The target was a DUF1993 domain-containing protein from Pseudomonadota.

Target sequence: MITMTELTIEPLKRGLQQMSGYLDHAQKHIIDYGIAPDSLLAARLAPGMMTFSAQVQRASDNAKNGVARLTGTVAPVFPNTEADIEQLKTRLGNTAKHLATLTGEDFAGAERRLIQLRFLSINGDMTGFEYLTRFLLPNFYFHIATAHAILRHQGVAIGKKEYLGPLH

Starting minibinder sequence: MTRRVRFLIRRIGFDRLFDLTQDADDRGIDPEVVERVALSLARADPRGEITADQIRAATRRALAA

All structures and outcomes were computed rather than measured, with each effect resting on how a structure prediction model rated the interface.

The first mutant changed Leu17 to Phe in the binder's second helix, where leucine lay against target Leu120. Predicted binding was about the same, so the starting design remained the incumbent, the best design so far and the parent of the next mutant. Phenylalanine made no consistent target contact, suggesting that the leucine's contact was dispensable.

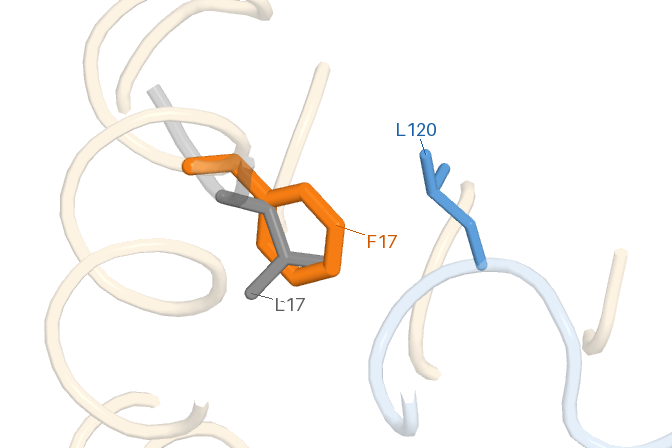
Binder Leu17 to Phe beside target Leu120, with the old side chain gray, the new one orange and target residues blue. Only one of the repeated predictions is pictured each time, with dashes for its possible hydrogen bonds; the discussion ignores those that don't recur across predictions.

Asp23 to Asn, also in helix 2, neutralized a side chain that formed a salt bridge with target Arg58 but sat near target Asp61. The modelled interaction hardly changed. Asparagine only grazed those residues and target Asn80, so lost attraction may have been balanced by relief from repulsion.

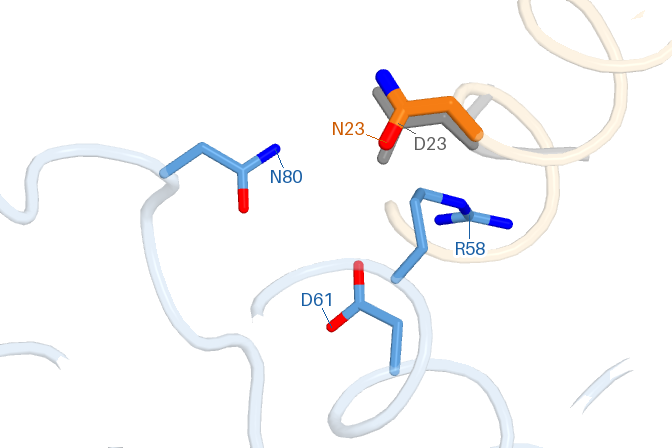
Binder Asp23 to Asn, with target Arg58, Asp61 and Asn80.

In helix 1, Arg4 to Pro replaced a residue that just brushed target Ser121. Predicted binding held steady. Proline found no lasting partner, and binder Val5 lost contact with target Leu120. Proline is often tolerated near the start of a helix, which may have applied here.

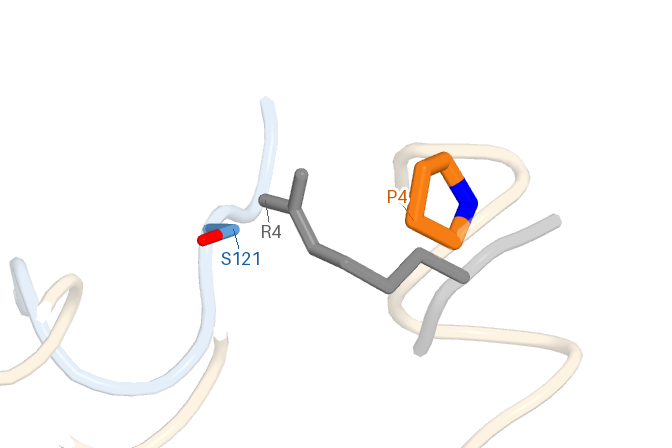
Binder Arg4 to Pro, with target Ser121.

Arg47 to Asp reversed the charge of a binder loop residue that had no persistent target contact. By the model, this mutant was about as likely to bind as the incumbent. Aspartate likewise engaged nothing, consistent with a position outside the interface.

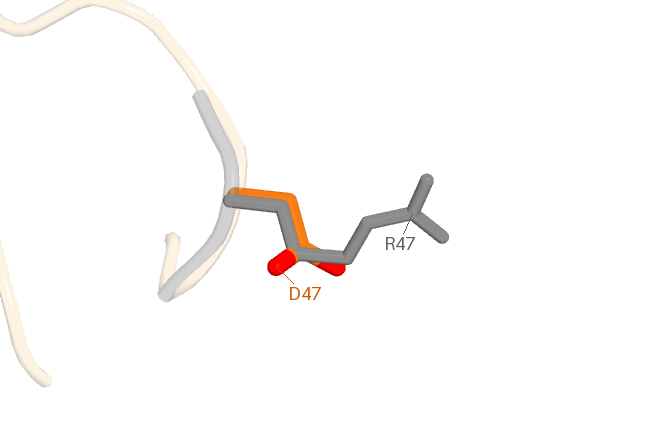
Binder Arg47 to Asp, with no target residue near enough to draw.

Phe18 to Tyr added a hydroxyl to a helix 2 ring nestled among target Phe119, Leu120, Phe135 and Asn139. The substitution was predicted to diminish binding. The mutant could not be placed reliably, but burying a polar group in these largely hydrophobic surroundings was a plausible cost.

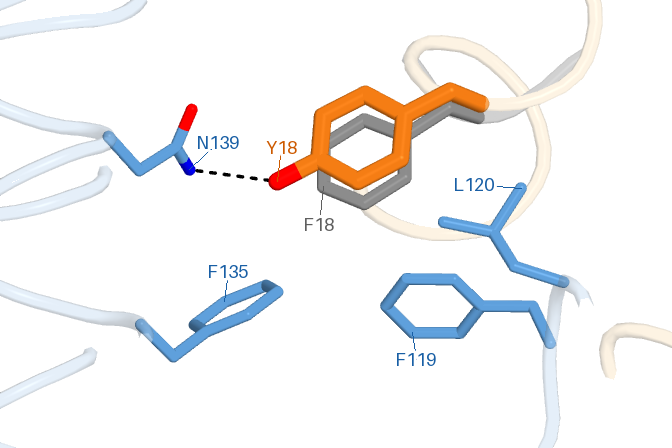
Binder Phe18 to Tyr, with target Phe119, Leu120, Phe135 and Asn139.

One helical turn along, Gln22 to Trp replaced a residue that hydrogen-bonded to target Asn62 and rested on target Phe119. Predicted binding was much weaker. The resulting arrangement was uncertain, though the bulky indole probably did not fit this partly polar site.

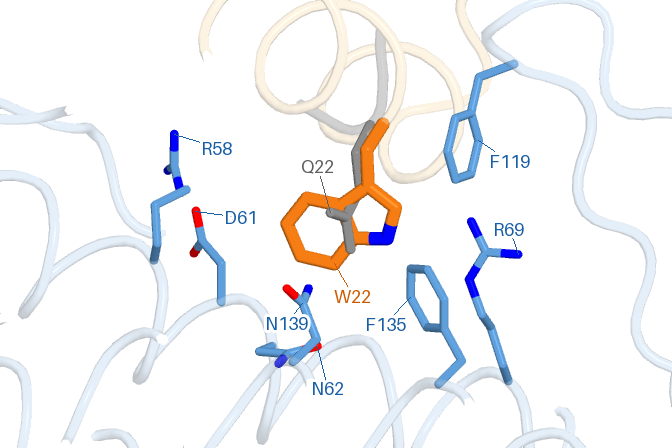
Binder Gln22 to Trp, with target residues including Arg58, Asn62, Phe119 and Asn139.

Asp23 to Trp put a large aromatic group in place of the carboxylate beside target Arg58 and Asp61. The modelled interaction got weaker, and no dependable binding geometry emerged. Since asparagine had removed the charge without penalty, size or hydrophobicity was the likelier problem.

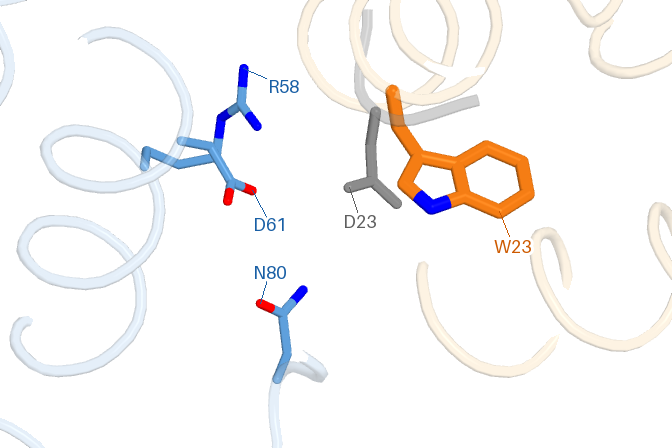
Binder Asp23 to Trp, with target Arg58, Asp61 and Asn80.

Arg27 to Phe altered the end of helix 2, where arginine formed a salt bridge with target Asp61 and a hydrogen bond to the backbone of target Phe78, while lying near the similarly charged target Arg91. The mutant was less likely to bind, by the model. Its contacts were unresolved, but phenylalanine can supply neither polar interaction, which probably outweighed any relief from repulsion.

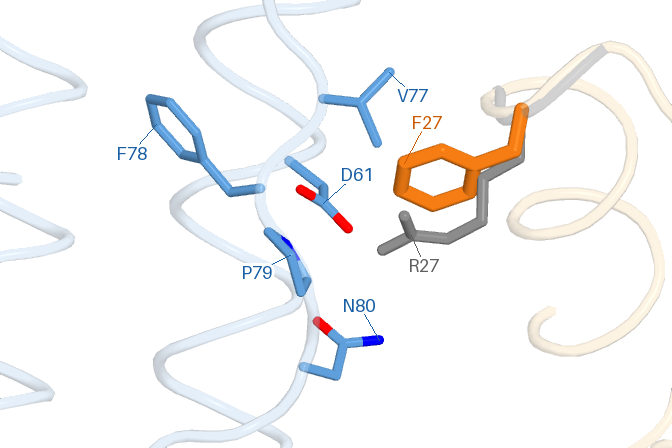
Binder Arg27 to Phe overlaid on the incumbent's pose, with target Asp61, Val77, Phe78, Pro79 and Asn80.

Leu17 to Pro revisited the helix 2 position adjoining target Leu120. This was predicted to diminish binding sharply, and the model settled on no trustworthy placement. Because phenylalanine had given up the leucine's contact harmlessly, the likely cause was proline distorting the main binding helix.

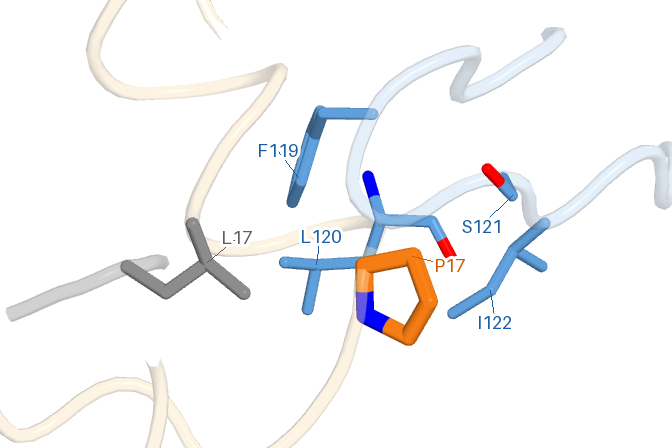
Binder Leu17 to Pro overlaid on the incumbent's pose, with target Phe119, Leu120, Ser121 and Ile122.

Thr2 to Tyr enlarged a residue in the binder's N-terminal loop that lightly touched target Ser121. Predicted binding was essentially unchanged, leaving the starting design as incumbent. Tyrosine leaned on Ser121, binder Gln22 reached target Arg58, and binder Asp30 paired with target Arg118, while binder Val5 left target Leu120. The added contacts brought no evident net benefit.

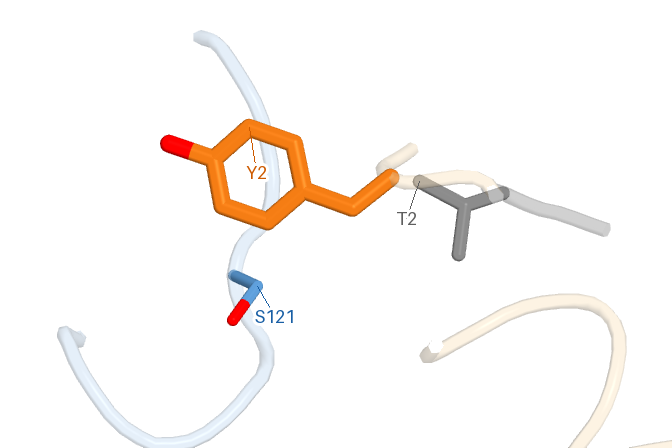
Binder Thr2 to Tyr, with target Ser121.

Gln22 to Glu introduced a negative charge where the amide had met target Asn62 and Phe119. Predicted binding was stronger, and this mutant became the incumbent. Glutamate retained the Phe119 contact and exchanged the Asn62 hydrogen bond for one to target Asn139. It also lay against target Arg58 and formed a salt bridge with it. Unlike tryptophan, it offered complementary charge without extra bulk, which probably explained the gain.

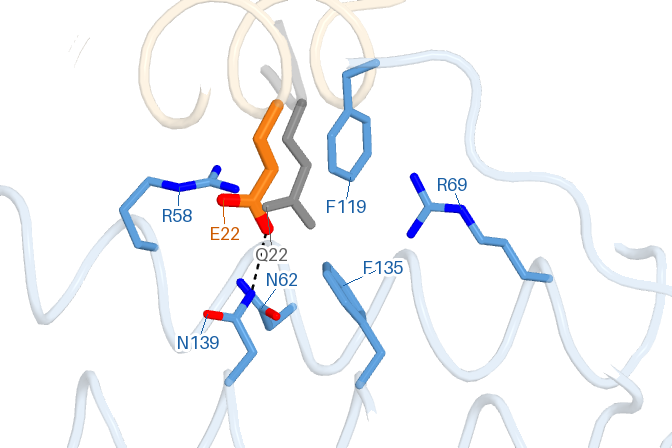
Binder Gln22 to Glu, with target Arg58, Asn62, Arg69, Phe119, Phe135 and Asn139.

On the Glu22 background, Leu17 to Met made the side chain next to target Leu120 more flexible. The modelled interaction stayed level, so leucine was kept. Methionine preserved the contact, apparently serving as an equivalent hydrophobic partner.

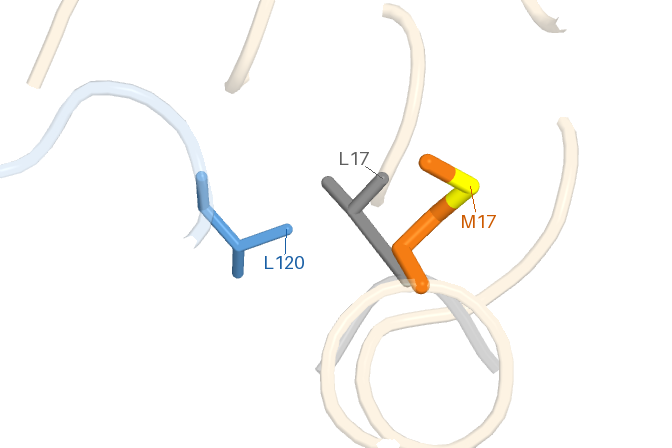
Binder Leu17 to Met, with target Leu120.

Arg16 to Met removed a positive charge from a helix 2 position lacking any stable target contact. The substitution was predicted to boost binding and joined Glu22 in the incumbent. Methionine rested against target Met50, and its backbone hydrogen-bonded to that of target Gly48. Binder Asp15, Asp19 and Glu22 gained contacts with target Met49, Arg58 and Phe135, respectively, although Arg58 lost its packing with binder Glu22 and its salt bridge with binder Asp26. A nonpolar side chain may have let the helix settle against the target's methionine-bearing loop.

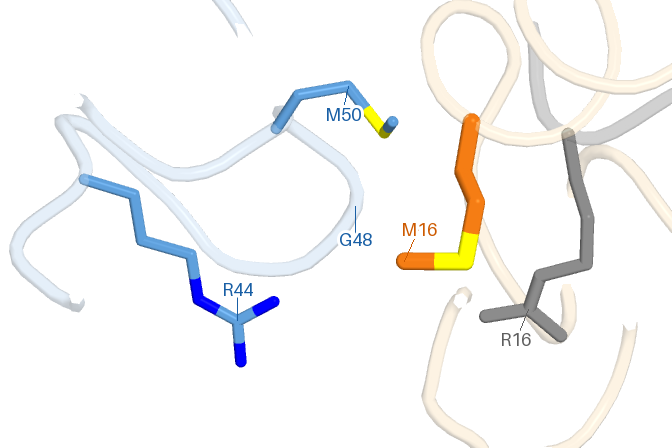
Binder Arg16 to Met, with target Arg44, Gly48 and Met50.

Asp19 to Val changed a helix 2 residue lying against target Met50 and Arg58. Predicted binding was weaker, and aspartate stayed. Valine touched the same residues, so the contacts did not explain the decline. Loss of negative charge near Arg58, or valine's modest helix propensity, may have contributed.

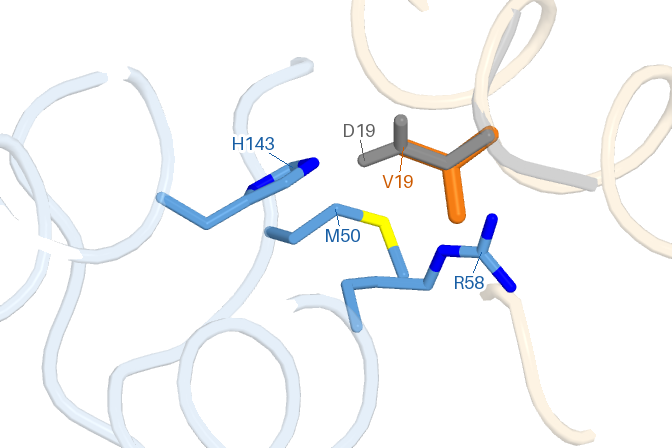
Binder Asp19 to Val, with target Met50, Arg58 and His143.

Leu17 to Val shortened the binder side chain touching target Leu120. There was no appreciable shift in predicted binding, and the incumbent stood. Valine still reached Leu120, supporting the view that this position accepted varied hydrophobic shapes provided the helix survived.

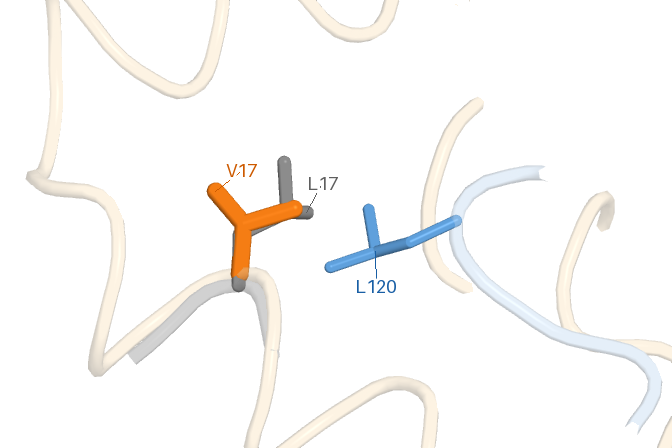
Binder Leu17 to Val, with target Leu120.

Asp25 to Ser trimmed a helix 2 residue that, in the incumbent, formed a salt bridge with target Arg69, hydrogen-bonded to the backbone of target Arg118, and pressed against Arg118 and neighboring Phe119. The modelled interaction got stronger, and Ser25 was carried forward with Met16 and Glu22. Serine kept only the Phe119 contact. However, binder Asp26 regained its salt bridge with target Arg58, binder Arg27 hydrogen-bonded to target Asn80, and binder Met16 closed against target Gly48. The smaller residue may have allowed better seating of the whole helix.

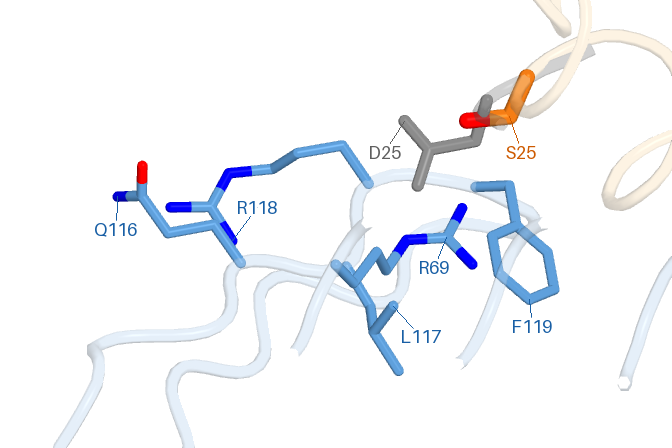
Binder Asp25 to Ser, with target Arg69, Gln116, Leu117, Arg118 and Phe119.

Thr21 to Ile placed a larger, nonpolar side chain where helix 2 met target Phe119. By the model, the mutant was less likely to bind. Isoleucine touched target Leu120 as well as Phe119, and binder Glu22 resumed packing against target Arg58. Meanwhile, binder Pro31 lost Phe119 and binder Glu49 lost a salt bridge with target Arg44, suggesting that the extra bulk had shifted the binder.

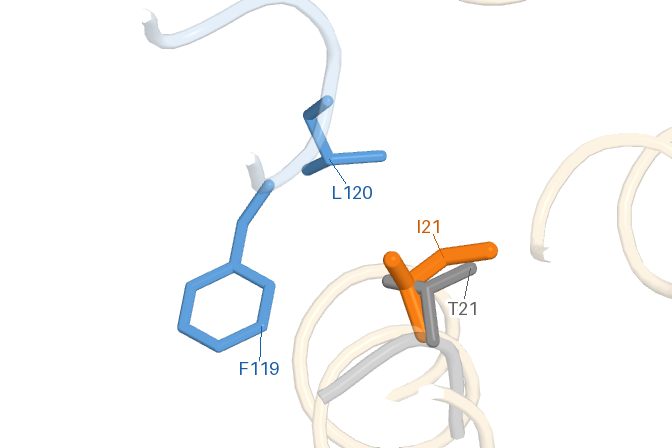
Binder Thr21 to Ile, with target Phe119 and Leu120.

Phe18 to Asp exchanged the binder ring contacting target Phe119, Leu120 and Phe135 for a short carboxylate. Predicted binding was far weaker. Aspartate hydrogen-bonded to target Ser121 instead. Although binder Glu35 gained contact with Leu120, binder Val5 and Phe14 lost it, and binder Thr21 parted from Phe119. Together with the tyrosine result, this implied that Phe18 anchored a hydrophobic cluster intolerant of polar groups.

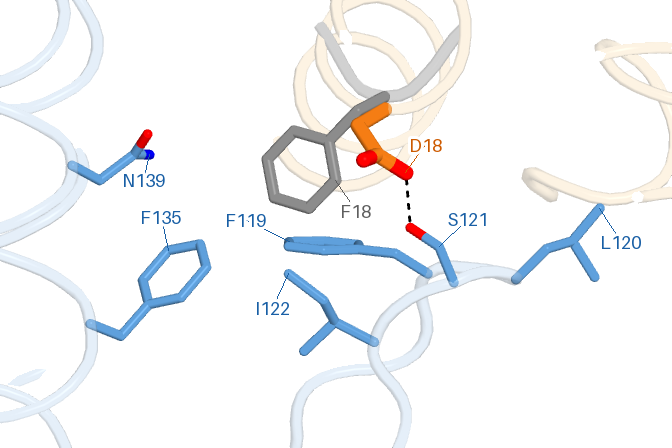
Binder Phe18 to Asp, with target Phe119, Leu120, Ser121, Ile122, Phe135 and Asn139.

The best design overall combined Gln22 to Glu, Arg16 to Met and Asp25 to Ser. Its interface was modelled with confidence, and its predicted binding was much stronger than that of the starting design.

Final sequence: MTRRVRFLIRRIGFDMLFDLTEDASDRGIDPEVVERVALSLARADPRGEITADQIRAATRRALAA

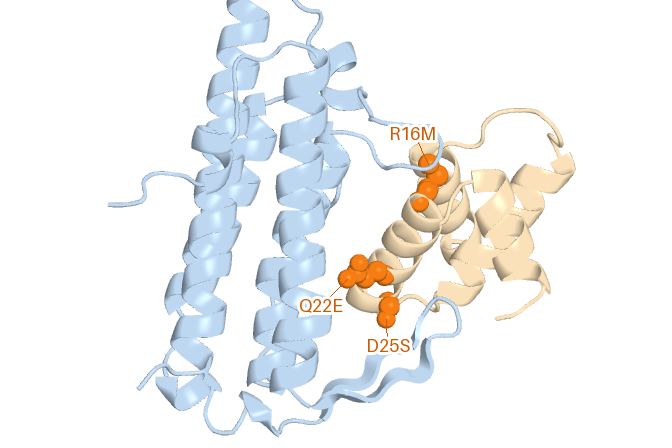
The final complex, with the target pale blue, the binder pale orange and side chains differing from the start as orange spheres.

For this target, the predictions favored a binder helix combining hydrophobic packing with matched charges. Its nonpolar contacts called for phenylalanine at binder position 18, against target Phe119, Leu120 and Phe135, and methionine at 16, against target Met50. Its charged contacts favored glutamate at 22 and aspartate at 19 near target Arg58, and arginine at 27 opposite target Asp61. Binder Asp26 bridged target Arg58 and Arg69, although it was never varied. Beside target Phe119, small residues were preferred: threonine at 21 and serine at 25. Position 17 accepted several hydrophobic side chains. The predictions argued against proline at 17, polar groups at 18, valine at 19, isoleucine at 21 and tryptophan at 22 or 23.